# A minibinder against a Chitinophagaceae DinB family protein

The target is a DinB family protein from Chitinophagaceae.

Target sequence: MIAKRYHLNKFQIISHAENTIEDILKQCRQMDDHLFFYKSEQWSVAENLEHLSLTMNKGWLNLFTPKIILKWKFGKPERPSYSYEELVQLYYQKLEAGYETEKRFIPTVVEEKDAKQRLIARFEQIANKYLDQVRYYWEDETMDQYQVPNSLFGFVTIRELLYFNLFHNTHHYKTIRNRKNEAIEFSTVD

Starting binder, 93 residues: MDDDEFRGRDDPNFDDYADEAAERFAERVAERGYSVSDDDAREFGELIVRVAAERRGRAPRPGLEVRDWVDVAMEADDEDELDRQLDELERRR

Structure prediction before any mutation:
């Protein structure tokens, strides 16, 4: 009768992350520069991609931090990891309550020669090193035993960090698609 | 006050230790095919110096010890392995 909450295991996390990252890259590579850099009142596709690079690079740094240092600095988790769905629900609650992106994750994009190719290559490099840390340095049993600070939740376990990155990439992929469609509509109205 | 005592972030040599650790950390990251920003390398260097000095109960010795601490912190799987590797390096030095 009582429903159990199930966690995504390491393999599932990696598989979903790989698929979402590839979708983002494919979408960005297919855009002409003027679509990629089109900006209205909202972030451009370029800015959304750089935002993902900034957040994933912080995720990579947390995953790369020696486990002993994580435990020394942040202690042991005081609660079980939330499920993926619980984190998504809590994230939307924080957005409704007025959460704003931290200054360090606000993108700065300068449209110069080859900027699209460099931004895409930067995201791909960061995504690959992030996935390498998950593949080679973290296991299902250790993901719940270490925590890092998070502005939305106070502290998150490593598993929750992985869940948040998976959701966050998915969320911004949808945003990128929306911004691309807006850019197309603007350029074809005439 | 004992000259070998580590005063944490108030230690007069802390910035020198952290800079040296940051340089070594960035070098080790580059050996793995990655790179980190100067700010991130400094943050890691500070963490490694502080934790290792606290576990040893003293400031790092002159010479290569900060670099040794970085190398050990990046490779050890747990606290027992960290301590064992630090003990071995102290015997060799």
């Amino acid at each position: 009768m009582i429903a159990k909450r199930y966690h995504l295991n390491k393999f599932q996390i990696i598989s979903h992350a790989e698929n979402t990252i590839e979708d983002i890259l494919k979408q960005c590579r297919q855009m002409d520069d003027h679509l990629f850099f089109y900006k209205s009142e909202q972030w451009s596709v370029a800015e959304n991609l750089e935002h993902l690079s900034l957040t994933m690079n912080k995720g990579w740094l947390n995953l790369f931090t020696p486990k002993i240092i994580l435990k020394w600095k942040f202690g042991k988790p005081e609660r079980p990891s939330y499920s993926y769905e619980e984190l998504v629900q809590l994230y939307y609650q924080k957005l409704e309550a007025g959460y704003e992106t931290e200054k360090r994750f606000i993108p700065t994009v300068v449209e110069e020669k080859d900027a699209k190719q460099r931004l895409i290559a930067r995201f791909e490099q960061i995504a690959n090193k992030y996935l390498d840390q998950v593949r080679y340095y973290w296991e299902d049993e250790t993901m719940d035993q270490y925590q890092v600070p998070n502005s939305l939740f106070g502290f998150v376990t490593i598993r929750e960090l992985l869940y948040f990155n998976l959701f966050h990439n998915t969320h911004h992929y949808k945003t990128i698609r929306n911004r691309k469609n807006e850019a197309i509509e603007f350029s074809t109205v005439d | 006050m004992d000259d070998d005592e580590f005063r944490g972030r108030d230690d007069p040599n802390f910035d020198d230790y952290a800079d040296e650790a940051a340089e070594r950390f960035a070098e080790r990251v580059a050996e793995r095919g990655y790179s980190v920003s100067d700010d991130d390398a400094r943050e890691f260097g500070e963490l490694i110096v502080r934790v290792a000095a606290e576990r040893r109960g003293r400031a790092p010795r002159p010479g290569l010890e900060v670099r040794d601490w970085v190398d050990v912190a990046m490779e050890a799987d747990d606290e027992d392995e960290l301590d064992r590797q630090l003990d071995e390096l102290e015997r060799r030095r």

The site is mostly helical. The target presents a hydrophobic stretch of W60, L61, F64, I68, I69 and W72, with T65 and P66 in an intervening loop. N57, K71 and K73 add polar groups, and a second segment contributes N128, K129, D132, Q133 and Y137.

Nothing here rests on measurement: all structures and outcomes are predicted. Each candidate is compared with its parent, the best design so far. Mutations always refer to the binder.

## The loop and the helical contacts around it

The first candidate is Y34H+R55K. In the binder's loop, Y34 lies against target W60 and K129 and hydrogen-bonds to D132, while R55 in helix 2 only grazes target W72. If tested, the pair should come out level with the parent. H34 touches target W60, F64 and K129 without the hydrogen bond, and K55 finds no lasting partner. New contacts from helix 4 to target W72 may offset the loss.

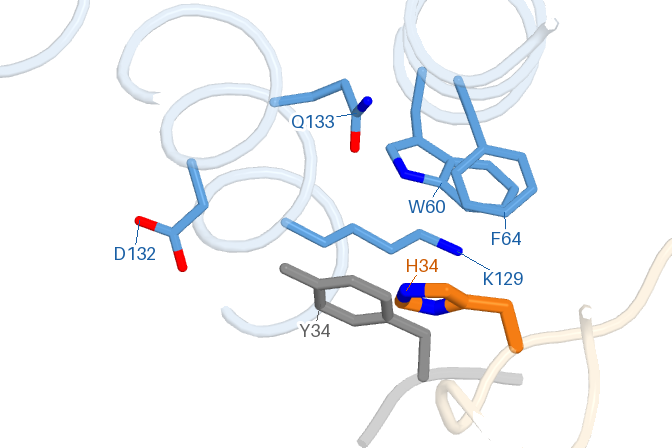
Y34H, with the old side chain gray, the new one orange, and target W60, F64, K129, D132 and Q133 blue. Dashes in these pictures mark polar contacts in a single prediction; some don't hold up in repeat predictions, and the text doesn't count them.

L47K+E79R replaces a helix 2 leucine resting on target I69 and K73, and a helix 4 glutamate touching target I68. Introducing the pair lowers predicted affinity. The model cannot place this binder reliably, although repulsion between the added positive charges and target K71 and K73 is plausible.

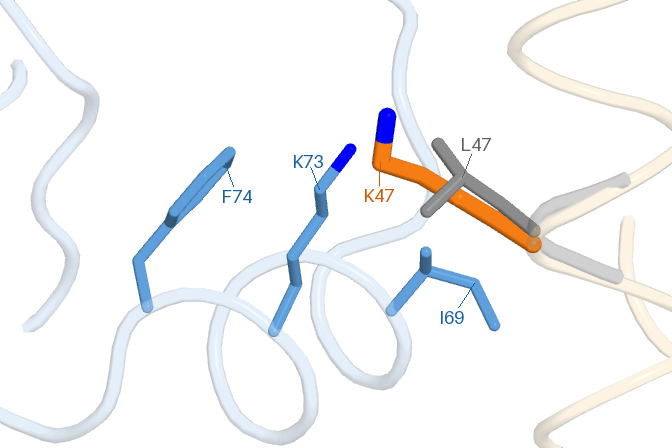
L47K, laid onto the parent's pose, with target I69, K73 and F74.

V36K+E79R combines the same helix 4 mutation with one at loop residue V36, which leans on target W60. The predicted verdict is strongly destabilizing for binding. No dependable pose emerges. Lysine may be a poor substitute for a small hydrophobic contact, but its effect cannot be separated from that of E79R.

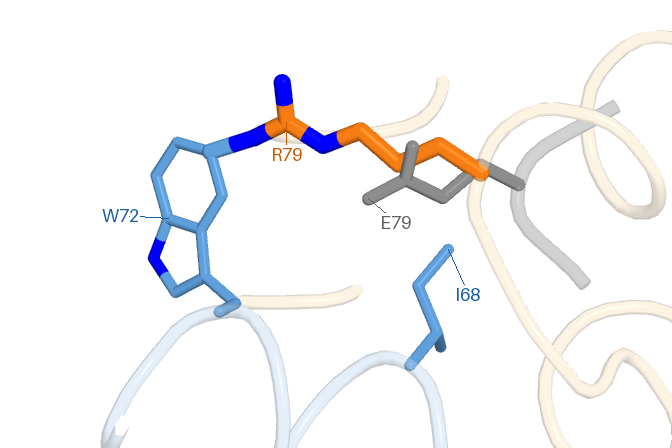
E79R beside target I68 and W72.

L82A shortens a helix 4 leucine that contacts target I68. In a test, it should bind about as well as the parent. Binder A82 and E79 now both touch target W72, so one contact appears to be traded for others.

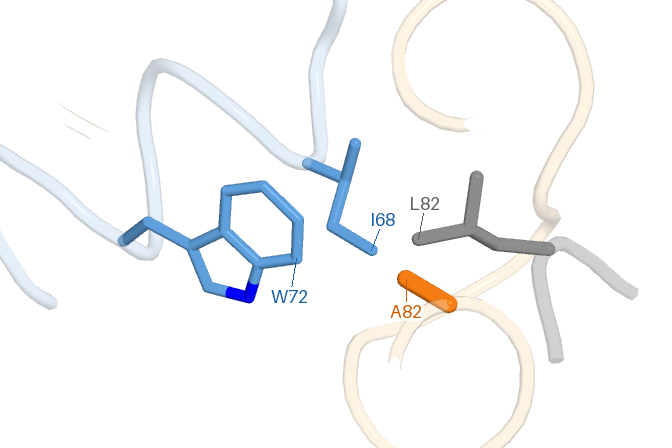
L82A beside target I68 and W72.

## Around target F64 and the T65–P66 loop

R32L+Y34R alters R32 in helix 1, which lies on target F64, and the loop tyrosine that meets target W60, K129 and D132. Introducing both weakens predicted binding. The pose is uncertain, so contacts offer no explanation, though exchanging an aromatic ring for a positive charge near target K129 could be costly.

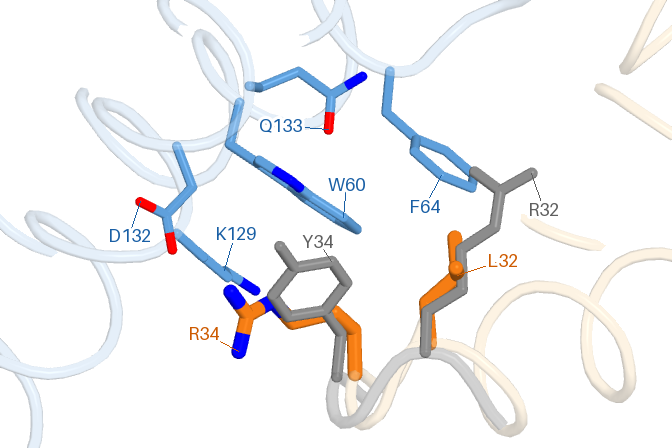
R32L+Y34R with target W60, F64, K129, D132 and Q133.

F44L changes a helix 2 ring that spans target L61, F64, T65 and P66. The computed verdict is neutral for binding. L44 only brushes target L61 and T65, which suggests that the ring's broad contact brings little net benefit.

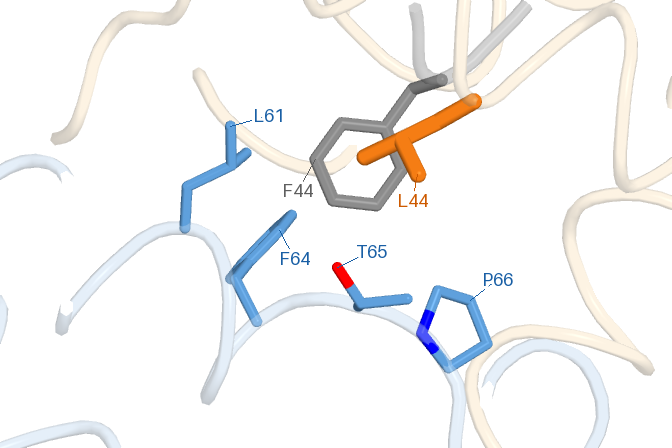
F44L with target L61, F64, T65 and P66.

R28I+M74F changes a helix 1 arginine with no regular target partner and a helix 3 methionine touching target F64. If tested, this candidate should come out far ahead, and it becomes the parent. Binder I28 and F74 both meet target F64, and the new ring also reaches P66. Elsewhere, binder F25, V29 and A73 gain contacts with target L61, W60 and I69, respectively. Better burial of the hydrophobic stretch is the likely reason, though neither mutation can be credited alone.

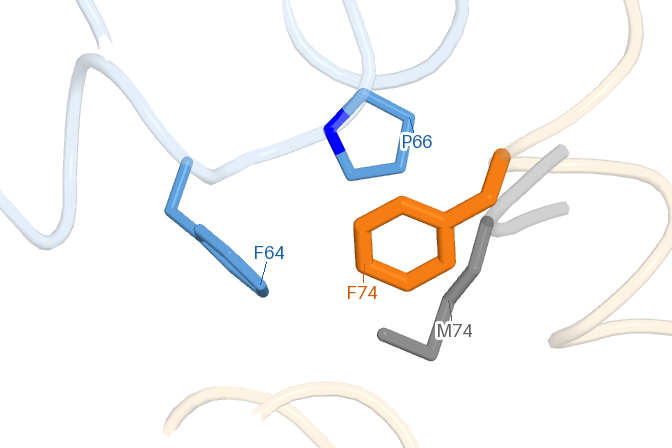
M74F with target F64 and P66.

V36W+L47T enlarges the loop valine on target W60 and puts a smaller, polar residue in place of the leucine on target I69 and K73. Introducing them sharply lowers predicted affinity. The binder shifts, bringing W36 onto target L61 and F64, and T47 onto target I69 and W72. Binder F25 and I28 lose hold of target F64, which probably outweighs a new salt bridge from binder E43 to target K73.

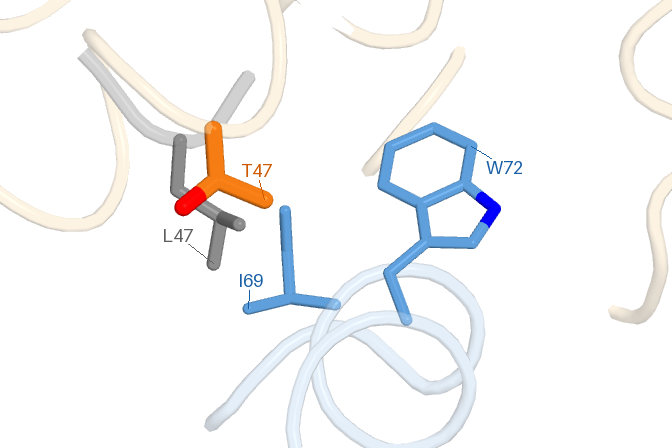
L47T, with the parent laid onto the new pose, beside target I69 and W72.

F44Q puts an amide in place of the helix 2 ring, which in this parent touches only target P66. The predicted verdict is stabilizing for binding, and the mutation is carried forward. Q44 rests on target L61 and hydrogen-bonds to T65, while binder E79 gains a salt bridge to target K71. Glutamine likely helps by satisfying a polar group amid hydrophobic neighbors, as neither phenylalanine nor leucine can.

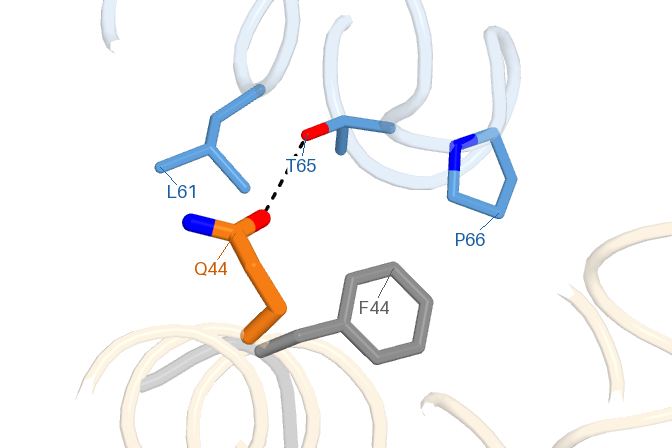
F44Q with target L61, T65 and P66.

## Along target I69, W72 and K73

L47M+V51E changes two helix 2 residues: L47 contacts target I69, and V51 contacts target I69, W72 and K73. If tested, the pair should roughly match the parent, which is retained. M47 reaches target T65, I69 and K73, while E51 forms a salt bridge with that lysine but leaves target W72. The gains and losses may cancel.

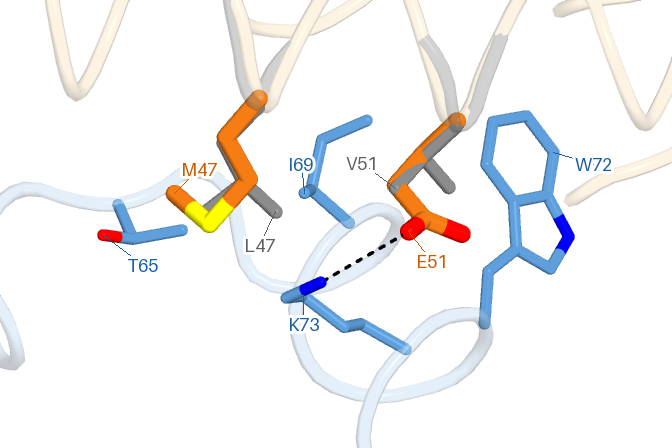
L47M+V51E with target T65, I69, W72 and K73.

R50E reverses a positive charge in helix 2 that sits near target K73. Introducing it leaves predicted affinity about the same, so it is not kept. A salt bridge replaces the like-charge pairing, but may be too exposed to water to add much.

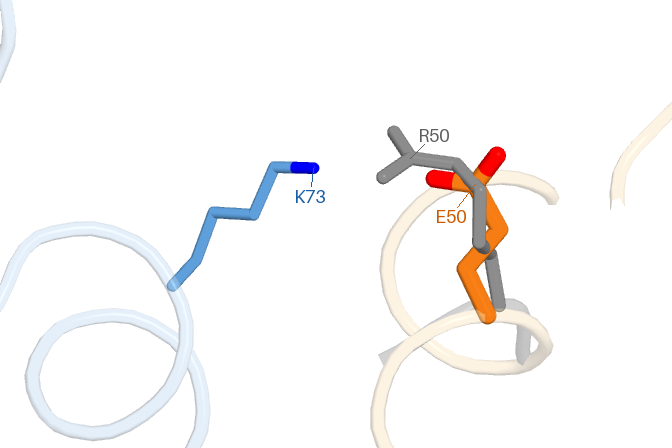
R50E beside target K73.

Q44W+A73Y replaces the glutamine at target L61 and T65, and a helix 3 alanine tucked against target P66 and I69. The computed verdict is strongly destabilizing for binding. W44 lies on target P66 and I69 without the T65 hydrogen bond, and Y73 meets target I68 and I69. Binder I48 and L82 lose their respective contacts with target P66 and W72. Crowding by either ring and the missing bond could both contribute.

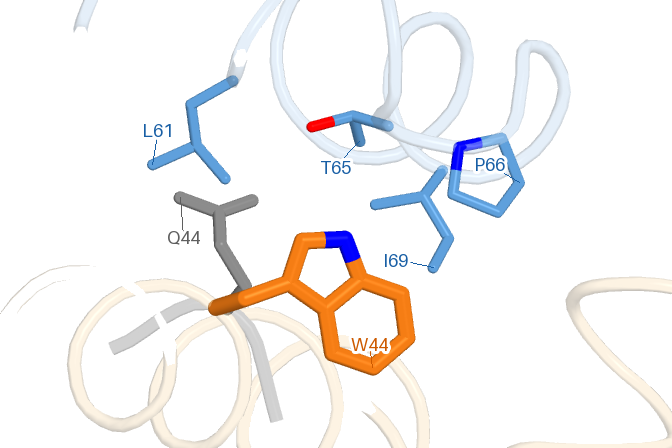
Q44W with target L61, T65, P66 and I69.

A52V+L82A enlarges a helix 2 alanine that skims target W72 and trims the leucine now touching target I68 and W72. If tested, this candidate should come out ahead, and it becomes the parent. V52 only grazes target I69 and W72, and A82 keeps just the W72 contact, so the contacts do not explain the gain. L82A alone is neutral in the starting binder, which hints at a role for V52 or the combination, but the backgrounds differ.

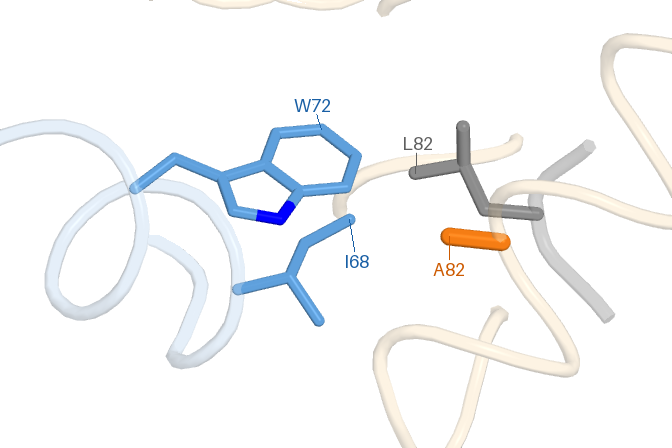
L82A with target I68 and W72.

## The target's N57 and W60 side

V29F+R32W places aromatic rings in helix 1, where V29 touches target W60 and F64, and R32 touches target F64 and Y137. Introducing them lowers predicted affinity. Both positions keep their partners and F29 adds target K129, but the backbone of binder S35 loses its hydrogen bond to that lysine. The extra bulk may disturb the neighboring loop.

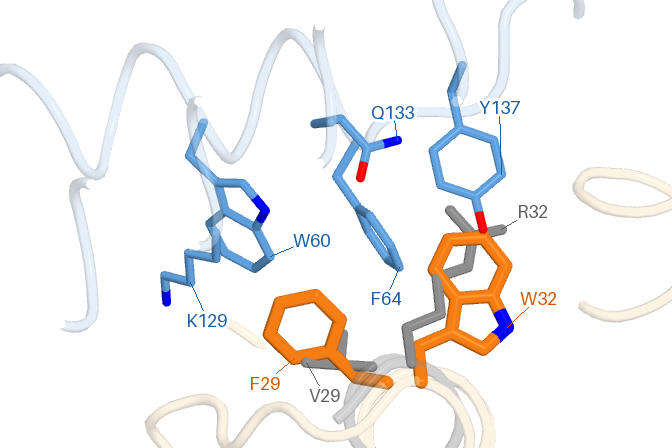
V29F+R32W with target W60, F64, K129, Q133 and Y137.

D40N removes the charge from a helix 2 residue that hydrogen-bonds to target N57 and touches L61. The predicted verdict is neutral for binding, and the parent stays. N40 preserves both interactions, suggesting that the charge is dispensable.

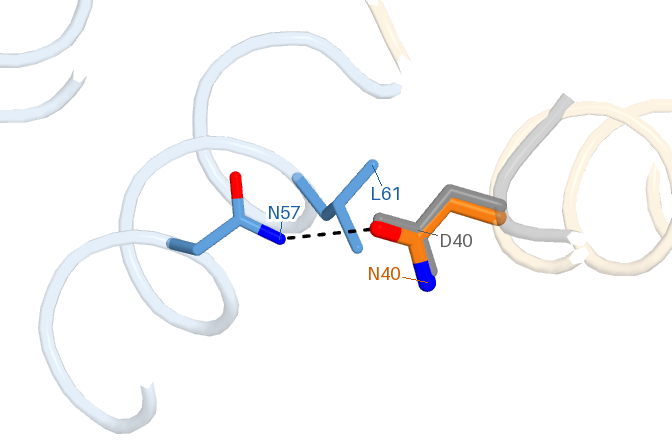
D40N with target N57 and L61.

## Binder helices 2 and 3 opposite target P66 to W72

R55F+A73E changes the helix 2 arginine now lying on target W72 and the alanine against target P66 and I69. If tested, the pair should fall behind the parent. Both positions retain their partners, while target W72 loses binder A82 and gains binder R56. Placing a carboxylate against nonpolar residues is a likely cost, although F55 may also contribute.

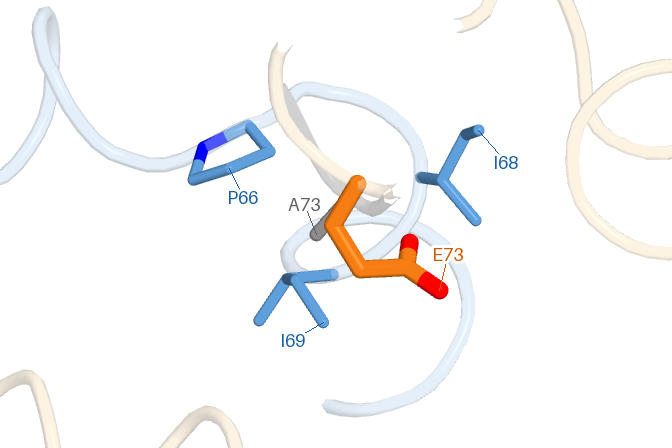
A73E with target P66, I68 and I69.

R55V changes only that arginine on target W72. Introducing it keeps predicted affinity about level, and it is not adopted. V55 still touches the tryptophan, joined by binder R56, so this contact does not seem to require a long, charged side chain at position 55.

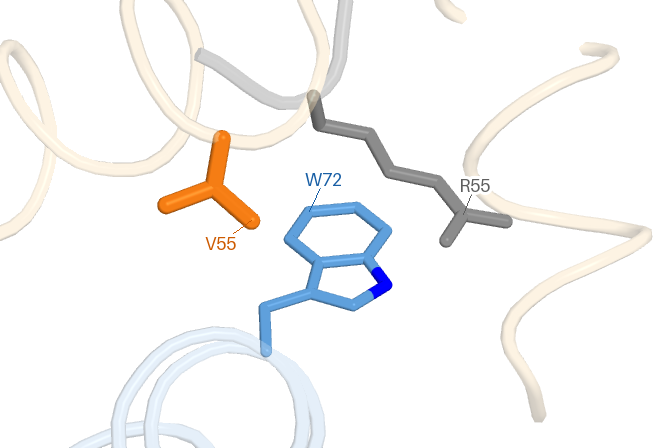
R55V beside target W72.

I48V removes one carbon from a helix 2 residue that contacts target I69. The computed verdict is neutral for binding, leaving the parent in place. V48 maintains the contact, apparently with enough reach to do the same job.

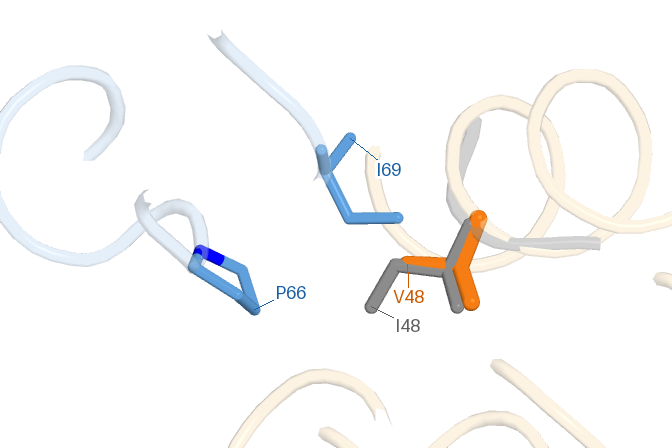
I48V with target P66 and I69.

## The interface as a whole

The best design carries R28I+F44Q+A52V+M74F+L82A. It is predicted to bind far better than the starting binder, and its interface is modelled with confidence.

Final sequence: MDDDEFRGRDDPNFDDYADEAAERFAEIVAERGYSVSDDDAREQGELIVRVVAERRGRAPRPGLEVRDWVDVAFEADDEDEADRQLDELERRR

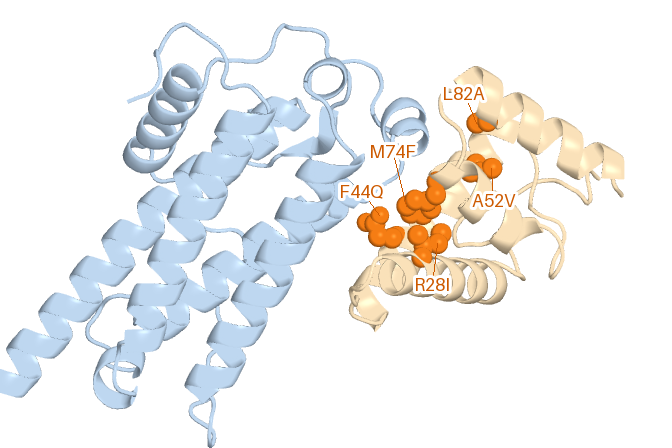
The final complex, with the target pale blue, the binder pale orange, and side chains that differ from the start as orange spheres.

The predictions favor hydrophobic cover for target F64, supplied by binder F25, I28, V29 and F74, with R32 alongside. Compact valines at binder positions 29 and 36 suit target W60. Aliphatic residues at 47, 48 and 51, with alanine at 73, cover target I69, while binder positions 51, 55, 79 and 82 meet target W72.

Among polar contacts, the predictions favor glutamine at binder position 44, paired with target T65. Binder Y34, the S35 backbone and D40 supply further hydrogen bonds, although the Y34 bond appears replaceable and asparagine serves as well at 40. Candidates adding salt bridges to target K73 bring no predicted gain.

The mutations to avoid are known only in pairs, so individual blame is uncertain. The predictions disfavor combinations that add positive charge at binder positions 34, 36, 47 or 79, large rings at 29, 32, 36 or 73, tryptophan at 44, or glutamate at 73. They favor close nonpolar packing around target F64, with small side chains kept where the surfaces already meet.